# A nanobody against a DnaB-like N-terminal domain

This site asks a binder to cover exposed hydrophobic side chains while satisfying the charges and backbone groups scattered among them. It spans helices and loops of a DNA helicase DnaB-like N-terminal domain-containing protein from unclassified Acidobacteriota. Every structure and effect on binding described here comes from computation, not experiment.

Target: MPTREEILATEAKVLQAMCAGTPEGTVWDQGMLLLGAYPFQDVIHQLIFDTLQEINTDLPAVIRQQLAARLTRKGFPAVDTEKFLAASVLAGEEAVALMKKLREWSRGEVRPDATVR

Starting nanobody: QVQLQESGGGLVQPGGSLRLSCAASGSLSDFNGVGWYRQAPGKQREPVAISIRGPRAVYAEPVKGRFTISRDNAQNKVYLQMNSLKPEDTAVYYCWLKDKSTGEISWGQGTQVTVSS

Computed backbone of the complex, before any changes:
Amino acid sequence: MPTREEILATEAKVLQAMCAGTPEGTVWDQGMLLLGAYPFQDVIHQLIFDTLQEINTDLPAVIRQQLAARLTRKGFPAVDTEKFLAASVLAGEEAVALMKKLREWSRGEVRPDATVR
Amino acid sequence: QVQLQESGGGLVQPGGSLRLSCAASGSLSDFNGVGWYRQAPGKQREPVAISIRGPRAVYAEPVKGRFTISRDNAQNKVYLQMNSLKPEDTAVYYCWLKDKSTGEISWGQGTQVTVSS
Repeated sequence: MPTREEILATEAKVLQAMCAGTPEGTVWDQGMLLLGAYPFQDVIHQLIFDTLQEINTDLPAVIRQQLAARLTRKGFPAVDTEKFLAASVLAGEEAVALMKKLREWSRGEVRPDATVR
Repeated sequence: QVQLQESGGGLVQPGGSLRLSCAASGSLSDFNGVGWYRQAPGKQREPVAISIRGPRAVYAEPVKGRFTISRDNAQNKVYLQMNSLKPEDTAVYYCWLKDKSTGEISWGQGTQVTVSS
């Protein structure tokens, strides 16, 4: 079983890869597919992911340009976005594998009758 | 809050087609992401397709080229067109929506798809 610290660190790495890309390119589409219904355990991580959906682009330059401004408009001006905009050191396949681990660790989040909280 | 109801499942032979529908009780324009998951007996629920705002859709590798997700905003429905069905596609299919303002996810009750000769 992963610790909460391990889960949160993994969430941050995945978001960084989605925001900044990886050396091989973007993993934004895979993140949206694999994590679209995933309940991020950190509230800030969930806000960032939802904001990435609203921006609706896989271009890191556009994400860098809009992320902080959109979070500010949503009422969250104090979110530190720079750590998610730094270049990811993960290979693209590594980032996708971490996305799959998050889903596996969160088995209970996809209950048919439950509201995600 | 938002209620979802899937329909269109059933028994079909390999190579056949089905169109799943998901009726939402609220306006689809209020949601950032809509998608389909499926769960085969004894397996974890897995993503099938997601429709992100605008024309962008992402598909799981096993269904690419065979399945198409679409929206009808006037009728508040999401569809999954499933062509060239295989026995491996047998599962309960669930639709989900993510609320634009709260980030909360709503799930349908599921519809059974059985592909068997």

Numbering is sequential along each chain and follows no antibody scheme. All mutations are in the binder, and each variant is made from the template, the best design so far.

## The flanks of CDR2 and CDR3

Tyr59Gln changes a CDR2 residue that only grazes target Leu33, and is predicted to be tolerated. Glutamine stays just as peripheral, which probably explains the indifference. The template is unchanged.

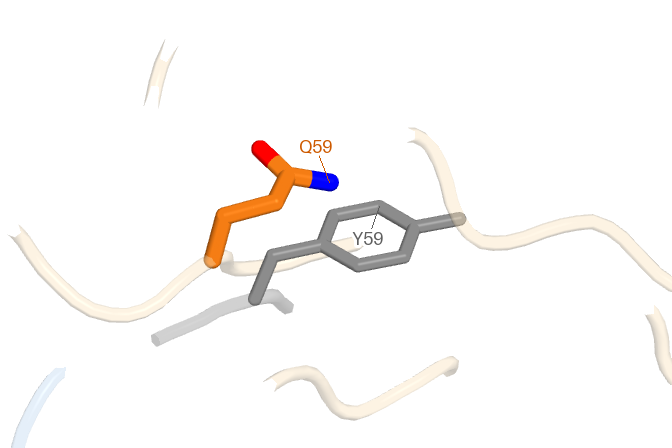
Tyr59Gln, with the old side chain gray and the new one orange; target residues, blue in close-ups, are too distant to appear. In every panel, a dashed line is a polar contact in that particular model; the description keeps to bonds found in a majority of the models.

In CDR3, Ile105Glu replaces a side chain resting on target Ala37. The computed effect is neutral, and isoleucine stays. Glutamate still lies against that alanine, suggesting that this contact does not require a hydrophobic residue.

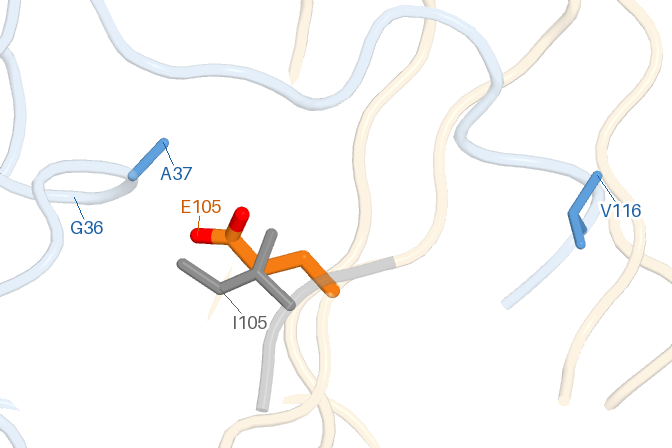
Ile105Glu beside target Gly36, Ala37 and Val116.

## Around target Asp29 and Gln53

Binder Val58, in CDR2, sits against target Asp29 and Leu33. Val58Asp is predicted to be severely damaging and is dropped. The nanobody shifts, leaving the aspartate only skimming target Gln30 and Leu33, while binder Arg56 loses target Trp28 and Asp58. Repulsion between the new carboxylate and target Asp29 is the likely cause.

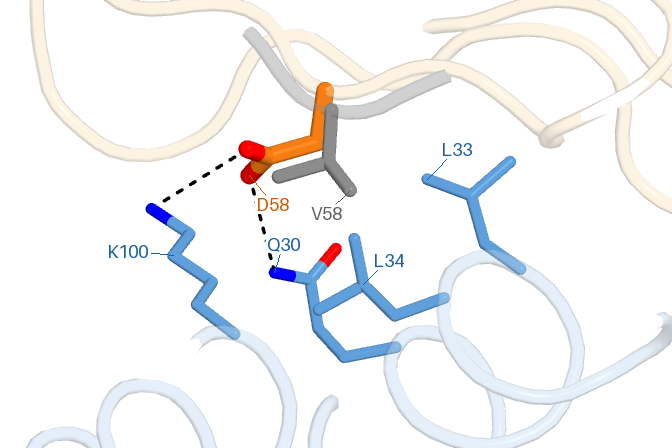
Val58Asp, with the old binder overlaid on the new pose, near target Gln30, Leu33, Leu34 and Lys100.

Gly33Ala adds a methyl group in CDR1, where glycine hardly reaches target Gln53. It is computed to be favorable and enters the template. Alanine makes the same marginal contact, so the contacts do not explain the gain; a less flexible backbone is one possibility.

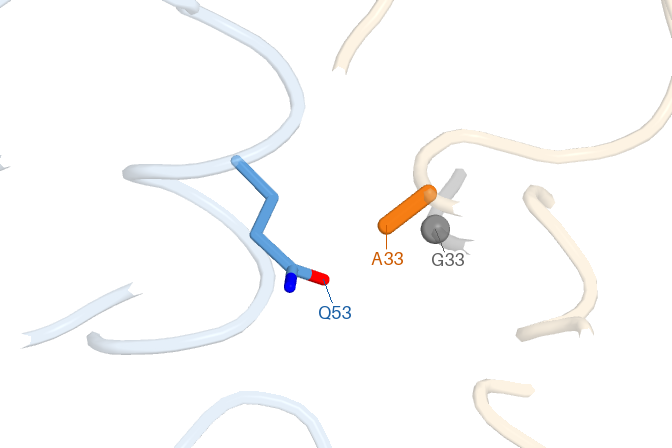
Gly33Ala next to target Gln53.

Val58Asn puts an amide in place of the valine lying on target Asp29 and Leu33. This is predicted to be advantageous and is carried forward. Asparagine both packs against target Asp29 and hydrogen-bonds to it. It is nearly the size of aspartate, so the difference plausibly comes from offering that carboxylate a neutral donor.

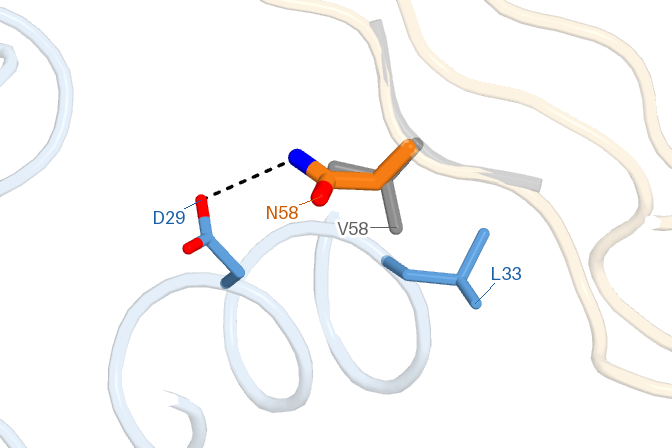
Val58Asn with target Asp29 and Leu33.

Arg56Gln alters the CDR2 arginine that lies on target Trp28 and forms salt bridges with target Asp29 and Asp58. The variant is computed to be strongly unfavorable and is discarded. Glutamine finds no lasting partner and the nanobody docks differently, suggesting that the arginine's reach and charge hold the pose.

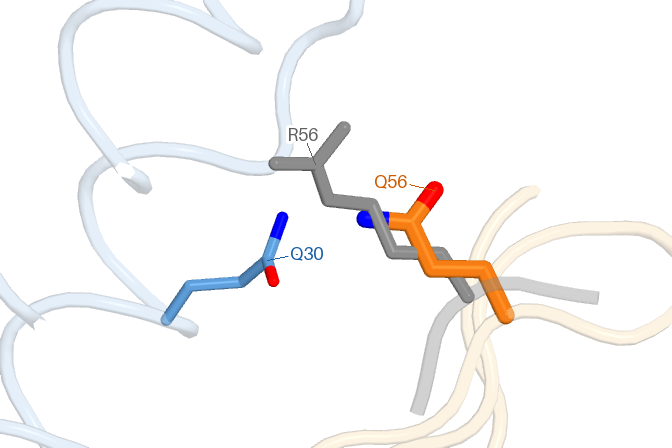
Arg56Gln, with the old binder overlaid on the new pose, near target Gln30.

## Across the three binder loops

One variant combines Asn32Ser, Ile52Phe, Gly103Trp and Ile105Arg. In the template, CDR1 Asn32 brushes target Gln53 and Glu54, and CDR2 Ile52 nestles among target Trp28, Met32, Gln53 and Asn56. In CDR3, the Gly103 backbone hydrogen-bonds to target Arg111, while Ile105 touches target Ala37 and Arg111 and pairs backbones with target Ala114.

The combination is predicted to be highly damaging and is not kept. In a different pose, the serine lies near target Glu24 and Thr26, and the phenylalanine meets target Gln30. The tryptophan covers a patch including target Thr22 and Pro60, and the arginine engages target Asp29 and Asn56. Added bulk may prevent the original fit, but no single mutation can be blamed.

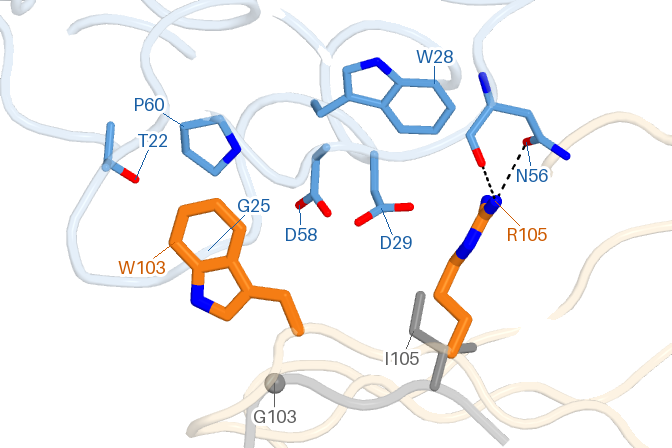
Ile105Arg and Gly103Trp, with the old binder overlaid on the new pose, among target Thr22, Gly25, Trp28, Asp29, Asn56, Asp58 and Pro60.

Asn32Ser alone shortens the side chain bordering target Gln53 and Glu54. It is predicted to be tolerated, leaving the template as it is. Serine hydrogen-bonds to target Gln53, but the backbone of binder Arg45 loses its bond to target Arg103, perhaps an even trade.

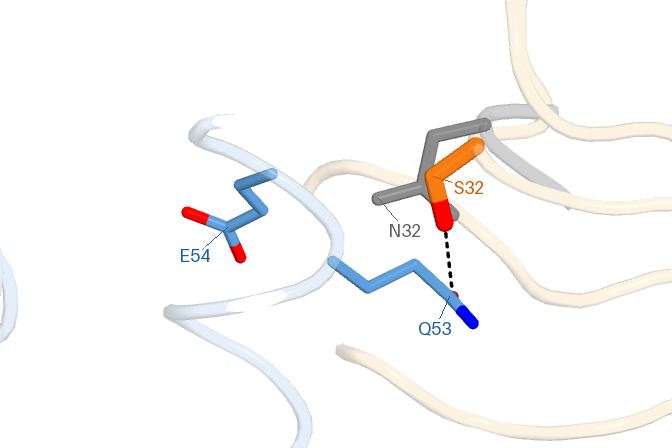
Asn32Ser beside target Gln53 and Glu54.

Asn58Arg replaces the amide bonded to target Asp29 with a positive charge. The change is computed to be very unfavorable, so asparagine remains. Arginine does form a salt bridge with that aspartate, but the framework loses contacts with target Gly108, Val110 and Thr115. Accommodating the long side chain may disturb the other end of the interface.

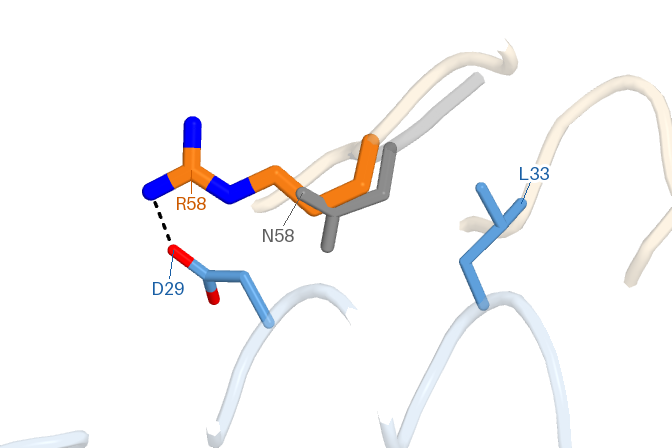
Asn58Arg with target Asp29 and Leu33.

Ile105Glu recurs, now on a template whose isoleucine contacts target Arg111 and Ala114 as well as Ala37. Here it is computed to be unfavorable and is rejected. Glutamate makes a salt bridge with target Arg111, but the backbone bond to target Ala114 disappears, as does the hydrogen bond from binder Lys98 to target Gln53. The position seems to have more to lose than it does in the starting design.

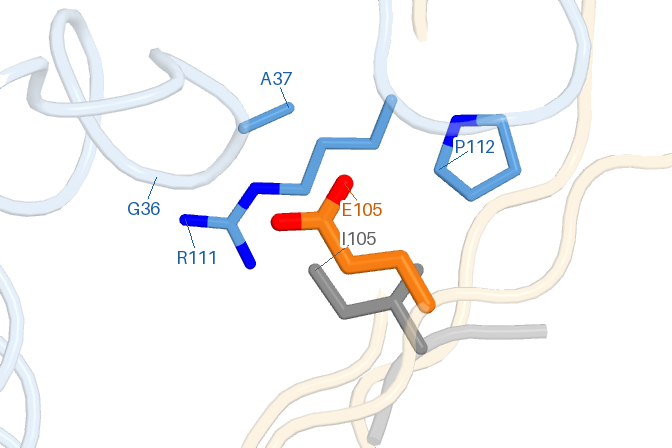
Ile105Glu among target Gly36, Ala37, Arg111 and Pro112.

## CDR2 and the target Trp28 patch

Arg56Ser puts a small hydroxyl side chain where arginine spans target Trp28, Asp29 and Asp58. Predicted to be severely damaging, it is set aside. Like glutamine, serine holds no stable contact and the pose changes, so polarity alone apparently cannot replace the arginine.

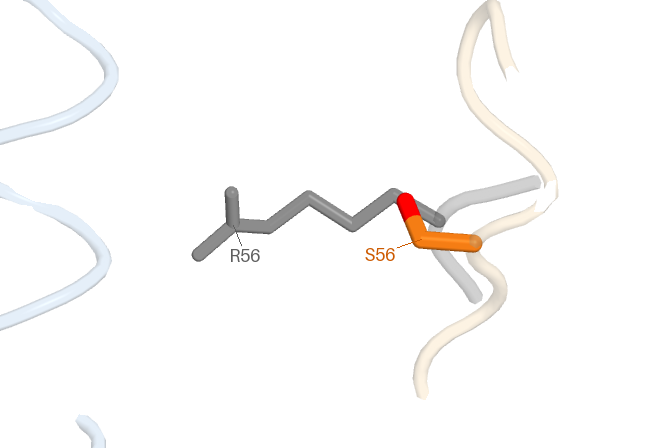
Arg56Ser, with the old binder overlaid on the new pose and no target residue near enough to draw.

Ile52Glu brings a charge to the position packed against target Trp28, Met32, Gln53 and Asn56. It is computed to be unfavorable and is not retained. The nanobody settles differently, with glutamate hydrogen-bonded to target Thr26 and Gln30. Burying a carboxylate against tryptophan and methionine probably costs too much hydration.

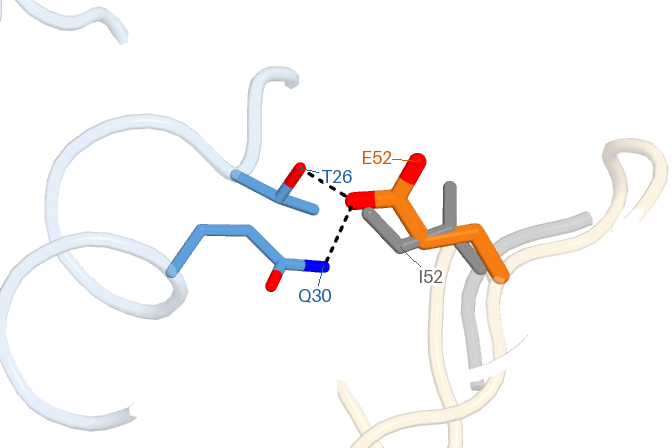
Ile52Glu, with the old binder overlaid on the new pose, beside target Thr26 and Gln30.

Arg53Gly, Arg56Pro, Tyr59Trp and Ile105Leu arrive together. Binder Arg53 bonds through its backbone to target Asn56, and binder Arg56 holds target Trp28, Asp29 and Asp58. The tyrosine grazes target Leu33, and the isoleucine meets target Ala37, Arg111 and Ala114. The set is predicted to be highly damaging, and the template stands. No reliable pose emerges, so new contacts cannot be assigned. Losing binder Arg56 could suffice, judging by its single mutations, though the other changes may contribute.

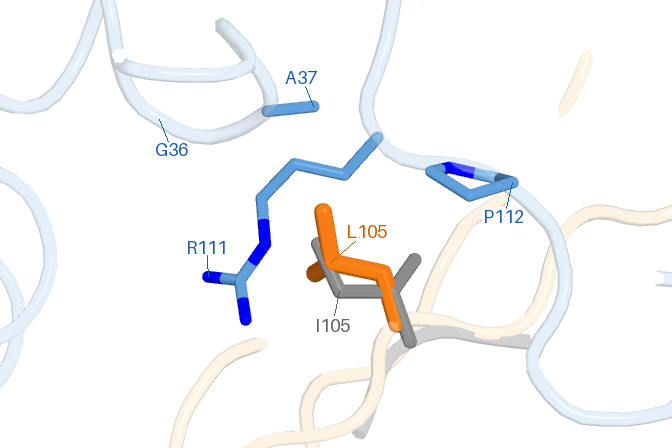
Ile105Leu, with the variant overlaid on the earlier pose, near target Gly36, Ala37, Arg111 and Pro112.

## The target's C-terminal loop and Gln53 helix

Ser106Gln lengthens a CDR3 residue in faint contact with target Asp113. The computed result is essentially unchanged, and serine stays. Glutamine reaches target Thr115 while binder Ile52 loses target Gln53 and Asn56, changes that may cancel.

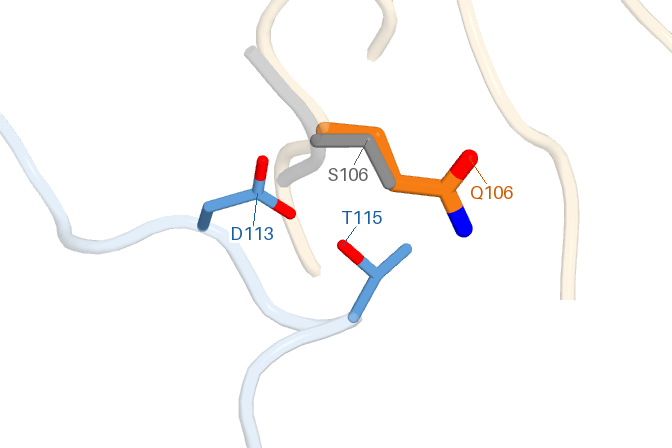
Ser106Gln with target Asp113 and Thr115.

Another variant joins Asn32Ser, Ile52Leu, Asp99Ile and Gly103Ser. Beforehand, the asparagine borders target Gln53 and Glu54, the isoleucine occupies the target Trp28 patch, the CDR3 aspartate has no persistent contact, and the glycine backbone bonds to target Arg111. The combination is computed to be favorable and becomes the template.

Binder Ser32 packs against and hydrogen-bonds to target Gln53, which binder Ala33 now also lies against. Leucine keeps the isoleucine's partners, and binder Ile99 stays off the target. Binder Ser103 retains the backbone bond and adds contact with target Asp50. A closer fit along this helix may explain the gain, but no one mutation earns the credit, and Asn32Ser alone is neutral.

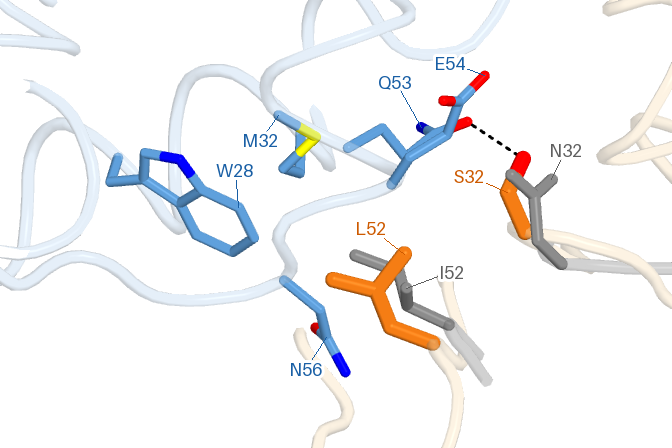
Ile52Leu and Asn32Ser among target Trp28, Met32, Gln53, Glu54 and Asn56.

Arg53Asn changes a CDR2 residue that bonds to the backbone of target Glu54 and, through its own backbone, to target Asn56. It is predicted to be tolerated but is not adopted. Only the bond to target Asn56 survives, suggesting that this arginine's side chain contributes little.

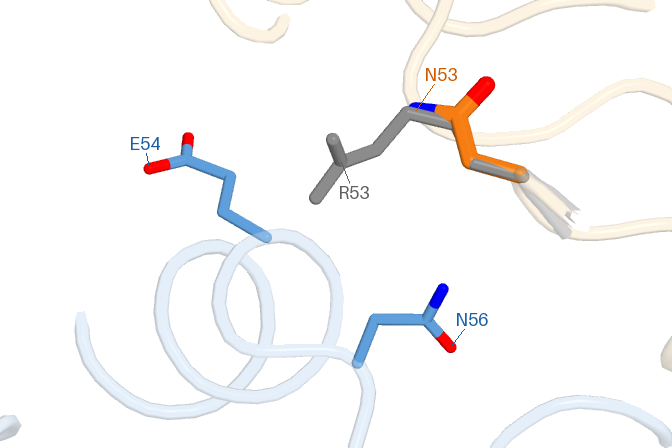
Arg53Asn beside target Glu54 and Asn56.

## The whole interface

The best design carries Asn32Ser, Gly33Ala, Ile52Leu, Val58Asn, Asp99Ile and Gly103Ser. Its interface is confidently modelled and computed to be far more favorable than the starting one.

Final nanobody: QVQLQESGGGLVQPGGSLRLSCAASGSLSDFSAVGWYRQAPGKQREPVAISLRGPRANYAEPVKGRFTISRDNAQNKVYLQMNSLKPEDTAVYYCWLKIKSTSEISWGQGTQVTVSS

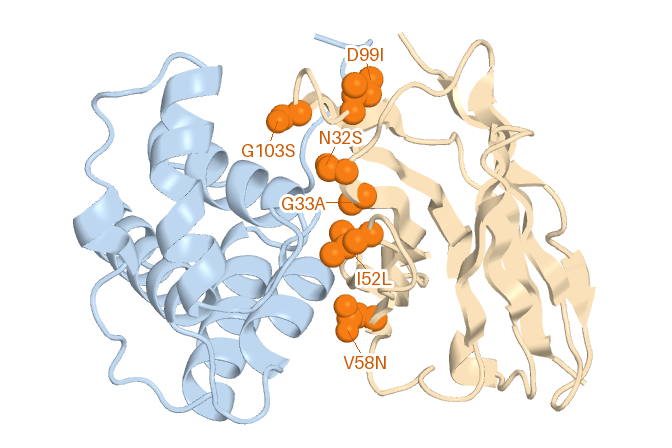
The final complex, with the target pale blue, the binder pale orange and side chains that differ from the start as orange spheres.

The predictions favor a binder anchored through CDR2. That means arginine at 56 for target Trp28, Asp29 and Asp58, an aliphatic residue at 52 against target Trp28 and Met32, and a compact, neutral hydrogen-bond donor at 58 facing target Asp29. They also favor alanine at binder position 33 and isoleucine at 105, while serines at 32 and 103 are supported as part of a combination.

Unmutated, and so untested, binder residues complete the modelled interface. Pro47 and Ile50 cover target Leu33, binder Lys98 pairs with target Asp50, and framework Tyr37, Arg45 and Trp107 meet the target's C-terminal loop.

The predictions disfavor acids at binder positions 52 and 58, glutamate at 105 once that position engages the C-terminal loop, and shorter, uncharged residues at 56. They also argue against arginine at 58, where a new salt bridge comes with lost contacts elsewhere.